# Shaping a minibinder for a bacterial YdhR family protein

How do you grip a surface where oily side chains sit among hydroxyls, charges and exposed backbone? Covering a nonpolar patch is generally favorable, but burying a polar group costs it its water, and the binder has to offer a hydrogen bond in return. That is the problem posed by our target, a bacterial YdhR family protein.

Here is the target: MRAILVLWNLSSGSNATFEQLRDYLRNESIARFSAMPGLRQKTWISNPETGLWGAMYLFETAEQARELASHICTGRVAQLTGLVPATIEQFDVEAVTEGQHAGTGLLTIGLAR

And here is our starting minibinder, 82 residues long: GIIELENVLMTQKDGIVTITFKPADAAPDAEPIEIDAKLLKIESDAKDDGEPHIGRLDLETIDGRNISIIHTADGKHYLEEN

A model of the two together, with the target as the first chain:
């Protein structure tokens, strides 16, 4: 299992807003990535105070992570922002656990906000 | 000319894209090449961030040359100089 972290920094001269990125997430991105072969989990993350938008991906194979990395610079977030990512890093996954917290909803498919 | 690249990484900070790569025919122990450039344009037929697609970045190097980084749906990258 291979993880990849991708972050854009909107402060690098993009006119895109976090609401535009949330609209893409809400209306298109969740459904498309939920259907993506080999994707075990994707967590969308942001920090509007520092201008960061991105995601952590968990793929079944390193080849699948490399496939994402090879296309990410011209994907939809790149088109919407006009930017290349500030961060693209890959990791071997050492372990995964899920907490025993009933009713959190964050480990189910859908929006956290 | 067009040359095939390996080990392509592109990241952006303060309006500058740093591109690192090796020519596909370089020796295994060759040092990566690094180019700093301004991003002029992104073109692609992508519908999301994760699916295979064709993409093109047009850039102007710090020393004023126009280049393009092109990738094909199979994930290969190419450098085109104008």
């Amino acid at each position: 299992m291979r993880a990849i972290l991708v972050l854009w920094n909107l402060s690098s001269g993009s006119n895109a807003t976090f609401e535009q990125l949330r609209d893409y997430l809400r209306n298109e991105s969740i459904a498309r990535f939920s259907a993506m072969p080999g994707l075990r989990q994707k967590t969308w993350i942001s920090n509007p105070e520092t201008g960061l938008w991105g995601a952590m991906y968990l793929f079944e194979t390193a080849e699948q992570a490399r496939e994402l990395a090879s296309h990410i610079c011209t994907g939809r977030v790149a088109q919407l922002t006009g930017l290349v990512p500030a961060t693209i890093e890959q990791f071997d996954v050492e372990a995964v656990t899920e907490g025993q917290h009933a009713g959190t909803g964050l480990l189910t498919i859908g929006l956290a906000r | 000319g067009i040359i095939e690249l390996e080990n392509v990484l592109m990241t952006q900070k303060d309006g500058i894209v740093t591109i690192t790569f090796k020519p596909a025919d370089a020796a295994p122990d060759a040092e990566p090449i690094e180019i700093d450039a301004k991003l002029l344009k992104i073109e692609s037929d992508a519908k999301d961030d994760g699916e295979p697609h064709i993409g093109r970045l047009d850039l102007e190097t710090i020393d004023g040359r126009n280049i393009s980084i092109i990738h094909t749906a199979d994930g290969k990258h190419y450098l085109e100089e104008n």

Every structure and outcome we discuss is computed, not measured. We compare each variant with the working design, meaning the best so far, and replacements are always in the binder.

At the outset, the binder's second strand lies along target V84 to I88, its fourth strand crosses target T74 and Q79, and the following loop reaches target R32 and F33. Take care: the target and the starting binder each have an H71.

## H71Y

With H71Y, predicted affinity falls below that of the starting design. The binder's histidine, on strand six, hydrogen-bonds to target T74. Tyrosine touches more of the target, including S70 and C73, but gives up that bond, apparently a poor trade.

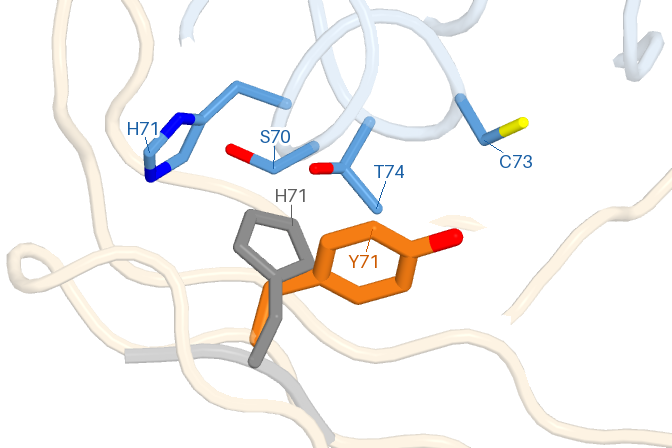
H71Y, with the old side chain gray, the new one orange, and target S70, H71, C73 and T74 blue. Dashes in these pictures mark polar contacts in a single prediction; some don't hold up in repeat predictions, and the text doesn't count them.

## D49E

D49E, placed in the working design, leaves predicted binding about where it was. This loop aspartate hydrogen-bonds to the backbone of target R76 and V77. The longer glutamate instead bonds to target Y24 and pairs with target K42, which may compensate. We keep aspartate.

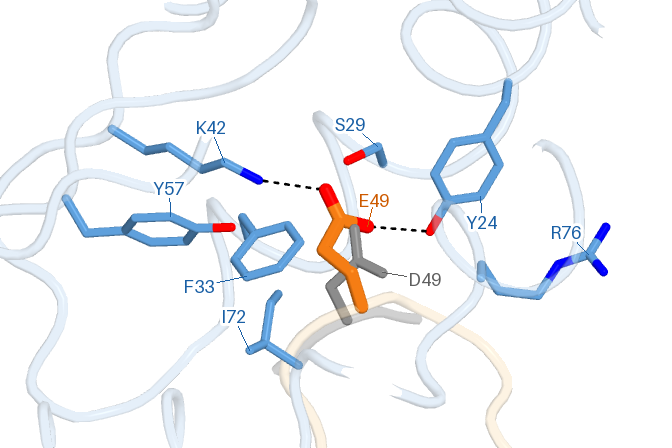
D49E among target Y24, F33, K42, I72 and R76.

## S44M+K47R

In the modelled complex, S44M+K47R reduces affinity. On strand four, serine hydrogen-bonds to target T74 and Q79, whereas methionine only rests against that stretch. In the loop, arginine loses lysine's contact with target R32. The binder also shifts, and we cannot divide the blame.

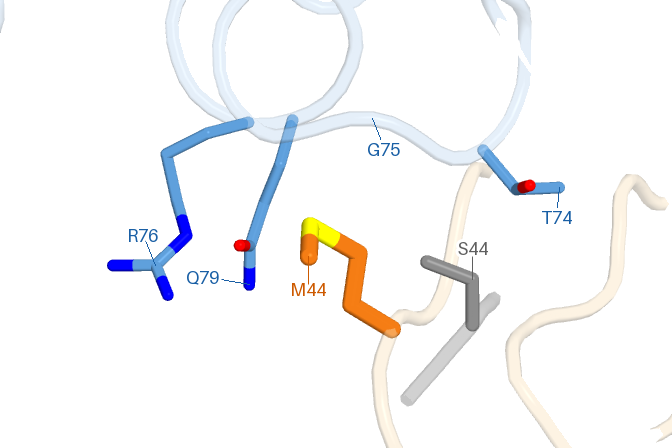
S44M beside target T74, G75, R76 and Q79.

## Q12H+D49N

Predicted affinity diminishes with Q12H+D49N. On strand two, histidine keeps the backbone pairing with target P85 but loses glutamine's bond to the target V84 backbone. In the loop, asparagine gives up the charge and the bond to target V77. Either loss could matter.

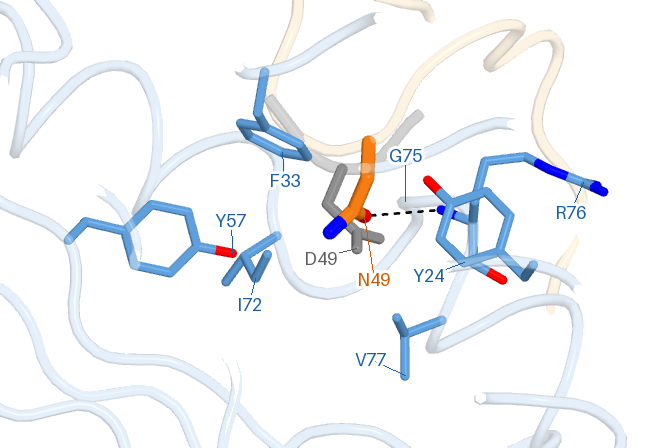
D49N with target F33, I72, R76 and V77.

## T11E

Putting T11E into the working design shifts computed binding unfavorably. Threonine, on strand two, sits against target A86; glutamate leaves it to bond with the target I88 backbone. Perhaps that bond cannot repay the lost packing and the cost of dehydrating a charge.

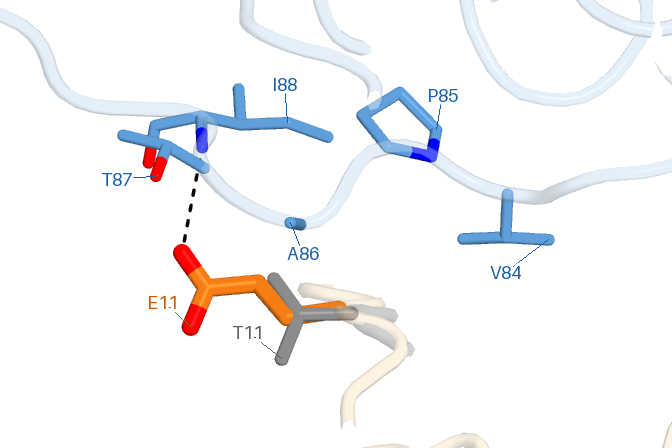
T11E alongside target V84 through I88.

## I42Y+H53S

For the complex, I42Y+H53S is predicted to be an affinity-reducing change. On strand four, tyrosine adds a bond to the target T74 backbone and exchanges contact with target G82 for Q79. In the loop, serine retains only a bond to that same backbone, where histidine gripped both target H71 and T74. That thinner network may contribute, though neither replacement is tested alone.

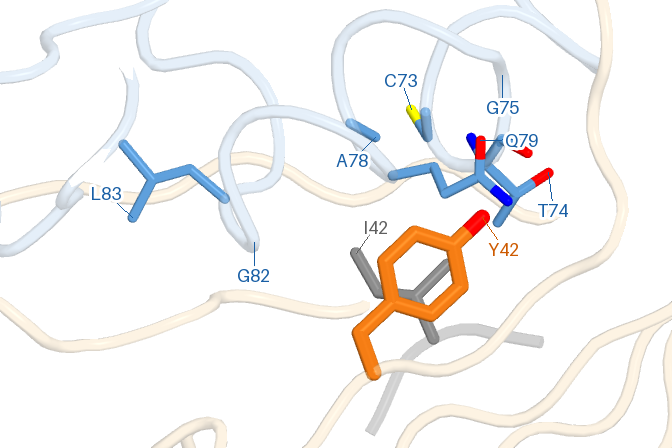
I42Y near target T74, A78, Q79 and G82.

## E43D

With E43D, predicted affinity is essentially retained. This strand-four glutamate only grazes target T74, and aspartate makes no lasting contact, so there seems little at stake. Our working design is still the original.

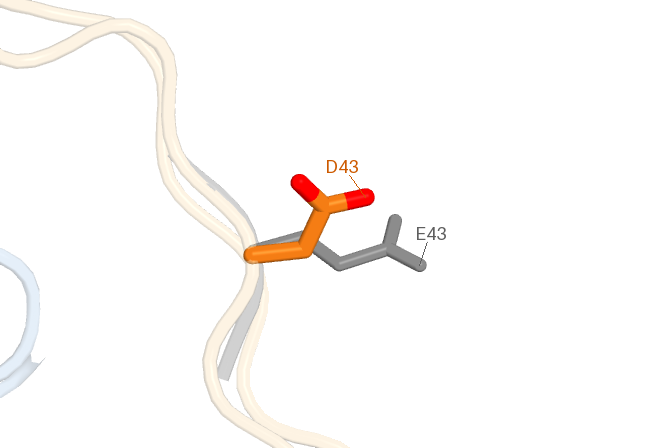
E43D, with no target residue near enough to draw.

## H71Q

H71Q leaves modelled binding roughly unchanged. Glutamine preserves the hydrogen bond to target T74 and the contact with target H71, and also touches target S70. Keeping the bond that tyrosine lost may be why it is tolerated. We do not carry it forward.

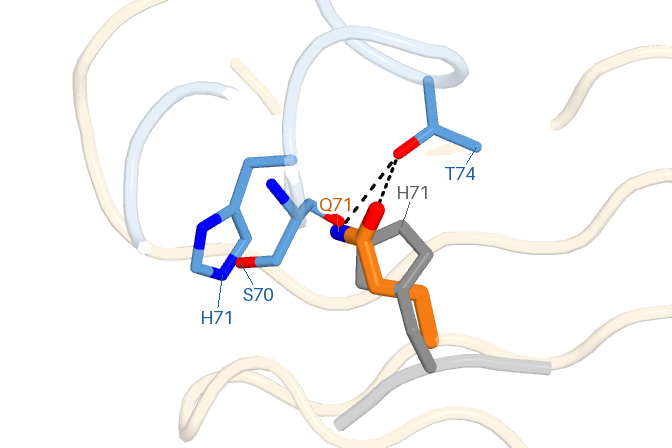
H71Q facing target S70, H71 and T74.

## H71D

In the computed complex, H71D enhances affinity. Aspartate stops leaning on target H71 but still bonds to target T74, while binder D49 gains a bond to target Y24. A shorter polar side chain may let the surrounding interface settle differently. This becomes our working design.

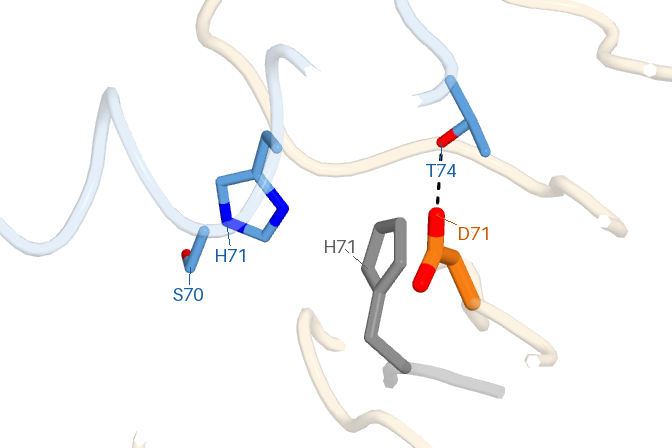
H71D facing target S70, H71 and T74.

## N7D+D71N

Predicted affinity improves over the working design with N7D+D71N. Binder position 7, in a loop, has no persistent target contact before or after. Asparagine at 71 keeps the bond to target T74, and the backbone of binder T72 gains one to target H71, although contacts with target I88 disappear. Position 71 is the likelier contributor, but this variant cannot separate them. We keep both.

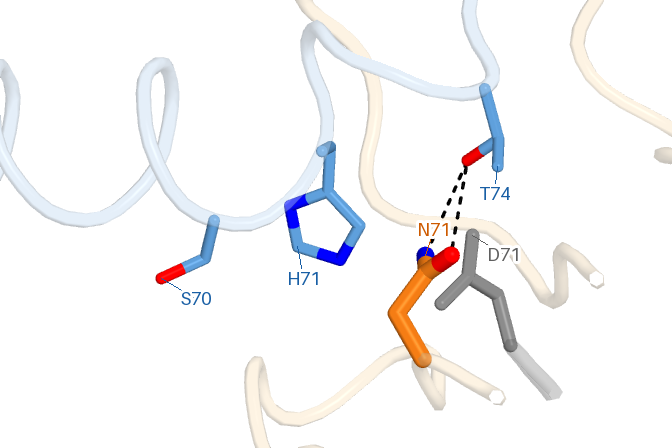
D71N beside target S70, H71 and T74.

## G50A+A73K

G50A+A73K, added to the working design, shifts predicted binding favorably. Both sit in loops. Binder G50 only brushes the target, whereas alanine settles against target R32 and F33. Position 73 goes from marginal contact to none that lasts. Meanwhile binder D48 gains a salt bridge to target R32, and binder D49 bonds to target Y24. The added methyl plausibly seats the loop, but the credit belongs to the pair, and both go forward.

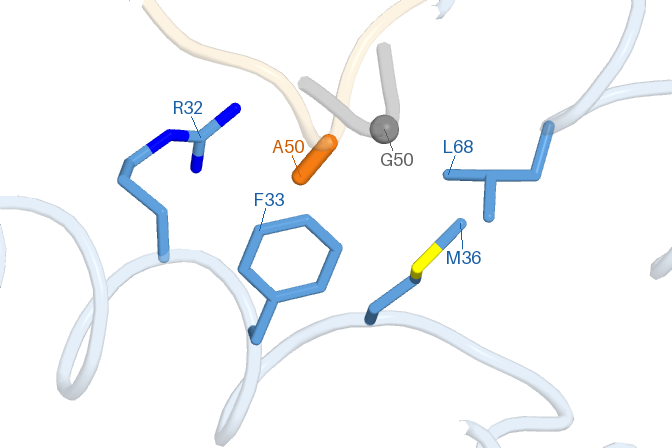
G50A with target R32, F33, M36 and L68.

## N71D

For the modelled complex, N71D is a strongly affinity-reducing change. Aspartate still bonds to target T74 and now presses against it, but binder D49 loses its bonds to target Y24. Remember that aspartate beat histidine earlier, with different residues elsewhere. The local contacts do not explain so large a drop, but in this background asparagine is clearly preferred, and it stays.

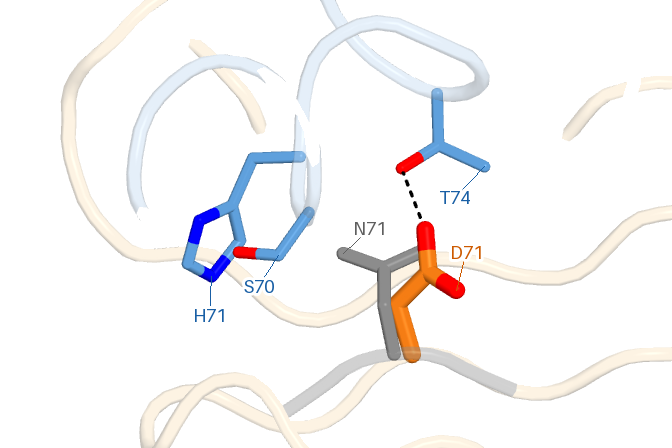
N71D beside target S70, H71 and T74.

## G55A

With G55A, expected affinity declines. On strand five, glycine scarcely reaches target T74, and alanine makes firm contact. However, binder I42 loses target T74 and A78, and binder L39 loses target L83. This methyl may wedge its neighbors away.

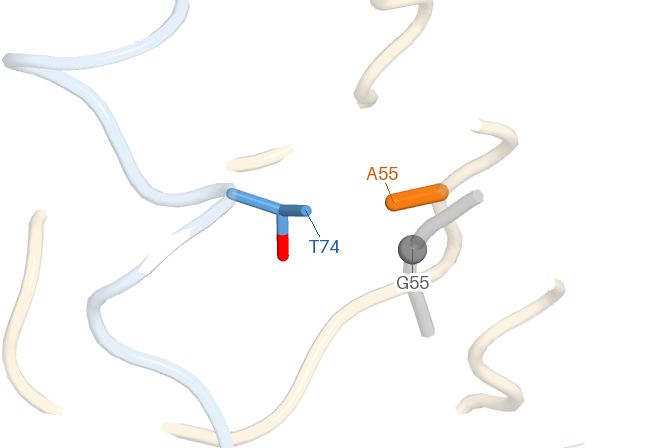
G55A next to target T74.

## Q12I

Q12I, placed in the working design, weakens predicted binding. Isoleucine maintains contact with target V84 and backbone pairing with target P85, but its side chain cannot hydrogen-bond to the V84 backbone. Histidine lost that bond too, which suggests it is worth having.

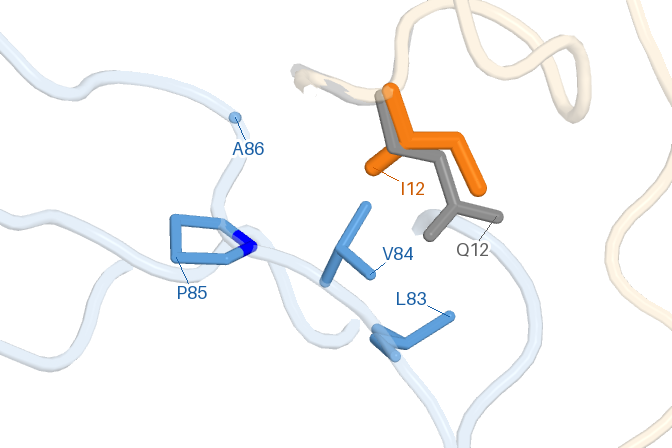
Q12I along target L83, V84, P85 and A86.

## D49I

In the computed complex, D49I reduces affinity sharply. Aspartate bonds to target Y24 and the backbone of target R76 and V77; isoleucine is left touching only target F33. A carboxylate suits the exposed amides at the start of a helix, and a hydrocarbon probably leaves them without a partner.

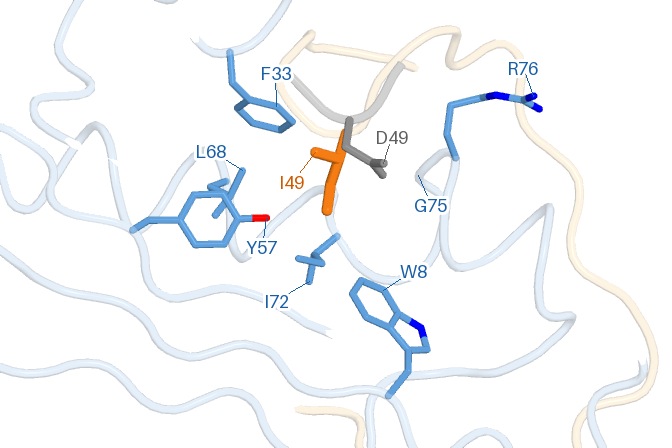
D49I among target F33, I72, G75 and R76.

## A46G+D48N

Predicted affinity holds about level with A46G+D48N. In the loop, glycine exchanges alanine's contact with target G75 for a backbone bond to target Q79, which binder S44 releases. Asparagine stays against target R32 without the salt bridge. That bridge may be dispensable, or the effects may cancel. We adopt neither replacement.

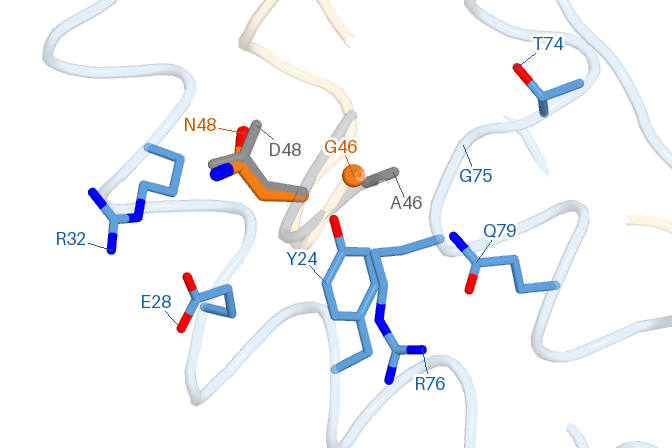
A46G+D48N near target R32, G75, R76 and Q79.

## N7D+G50A+H71N+A73K

Our best design carries these replacements, and its predicted binding is far better than at the start, with a confidently modelled interface.

Its sequence is: GIIELEDVLMTQKDGIVTITFKPADAAPDAEPIEIDAKLLKIESDAKDDAEPHIGRLDLETIDGRNISIINTKDGKHYLEEN

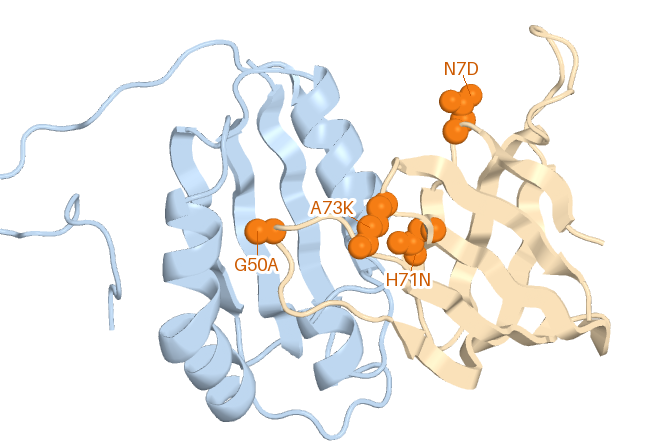
The whole final complex, with the target pale blue, the binder pale orange, and side chains that differ from the start as orange spheres.

So what does this target want? Above all, the predictions favor well-placed polar groups. Binder position 49 needs a carboxylate, either aspartate against the backbone of target R76 and V77 or glutamate reaching other partners. Position 71 should hydrogen-bond to target T74, with asparagine preferred in the final setting. Glutamine at 12 secures the target V84 backbone. Binder S44 and H53 also look worth preserving, though each is changed only in a pair.

Around those anchors, the predictions favor modest packing: threonine at binder position 11 and, on paired evidence, isoleucine at 42 and alanine at 50. They argue against trading anchoring hydrogen bonds for bulk, putting glutamate at 11, or crowding target T74 by enlarging binder G55.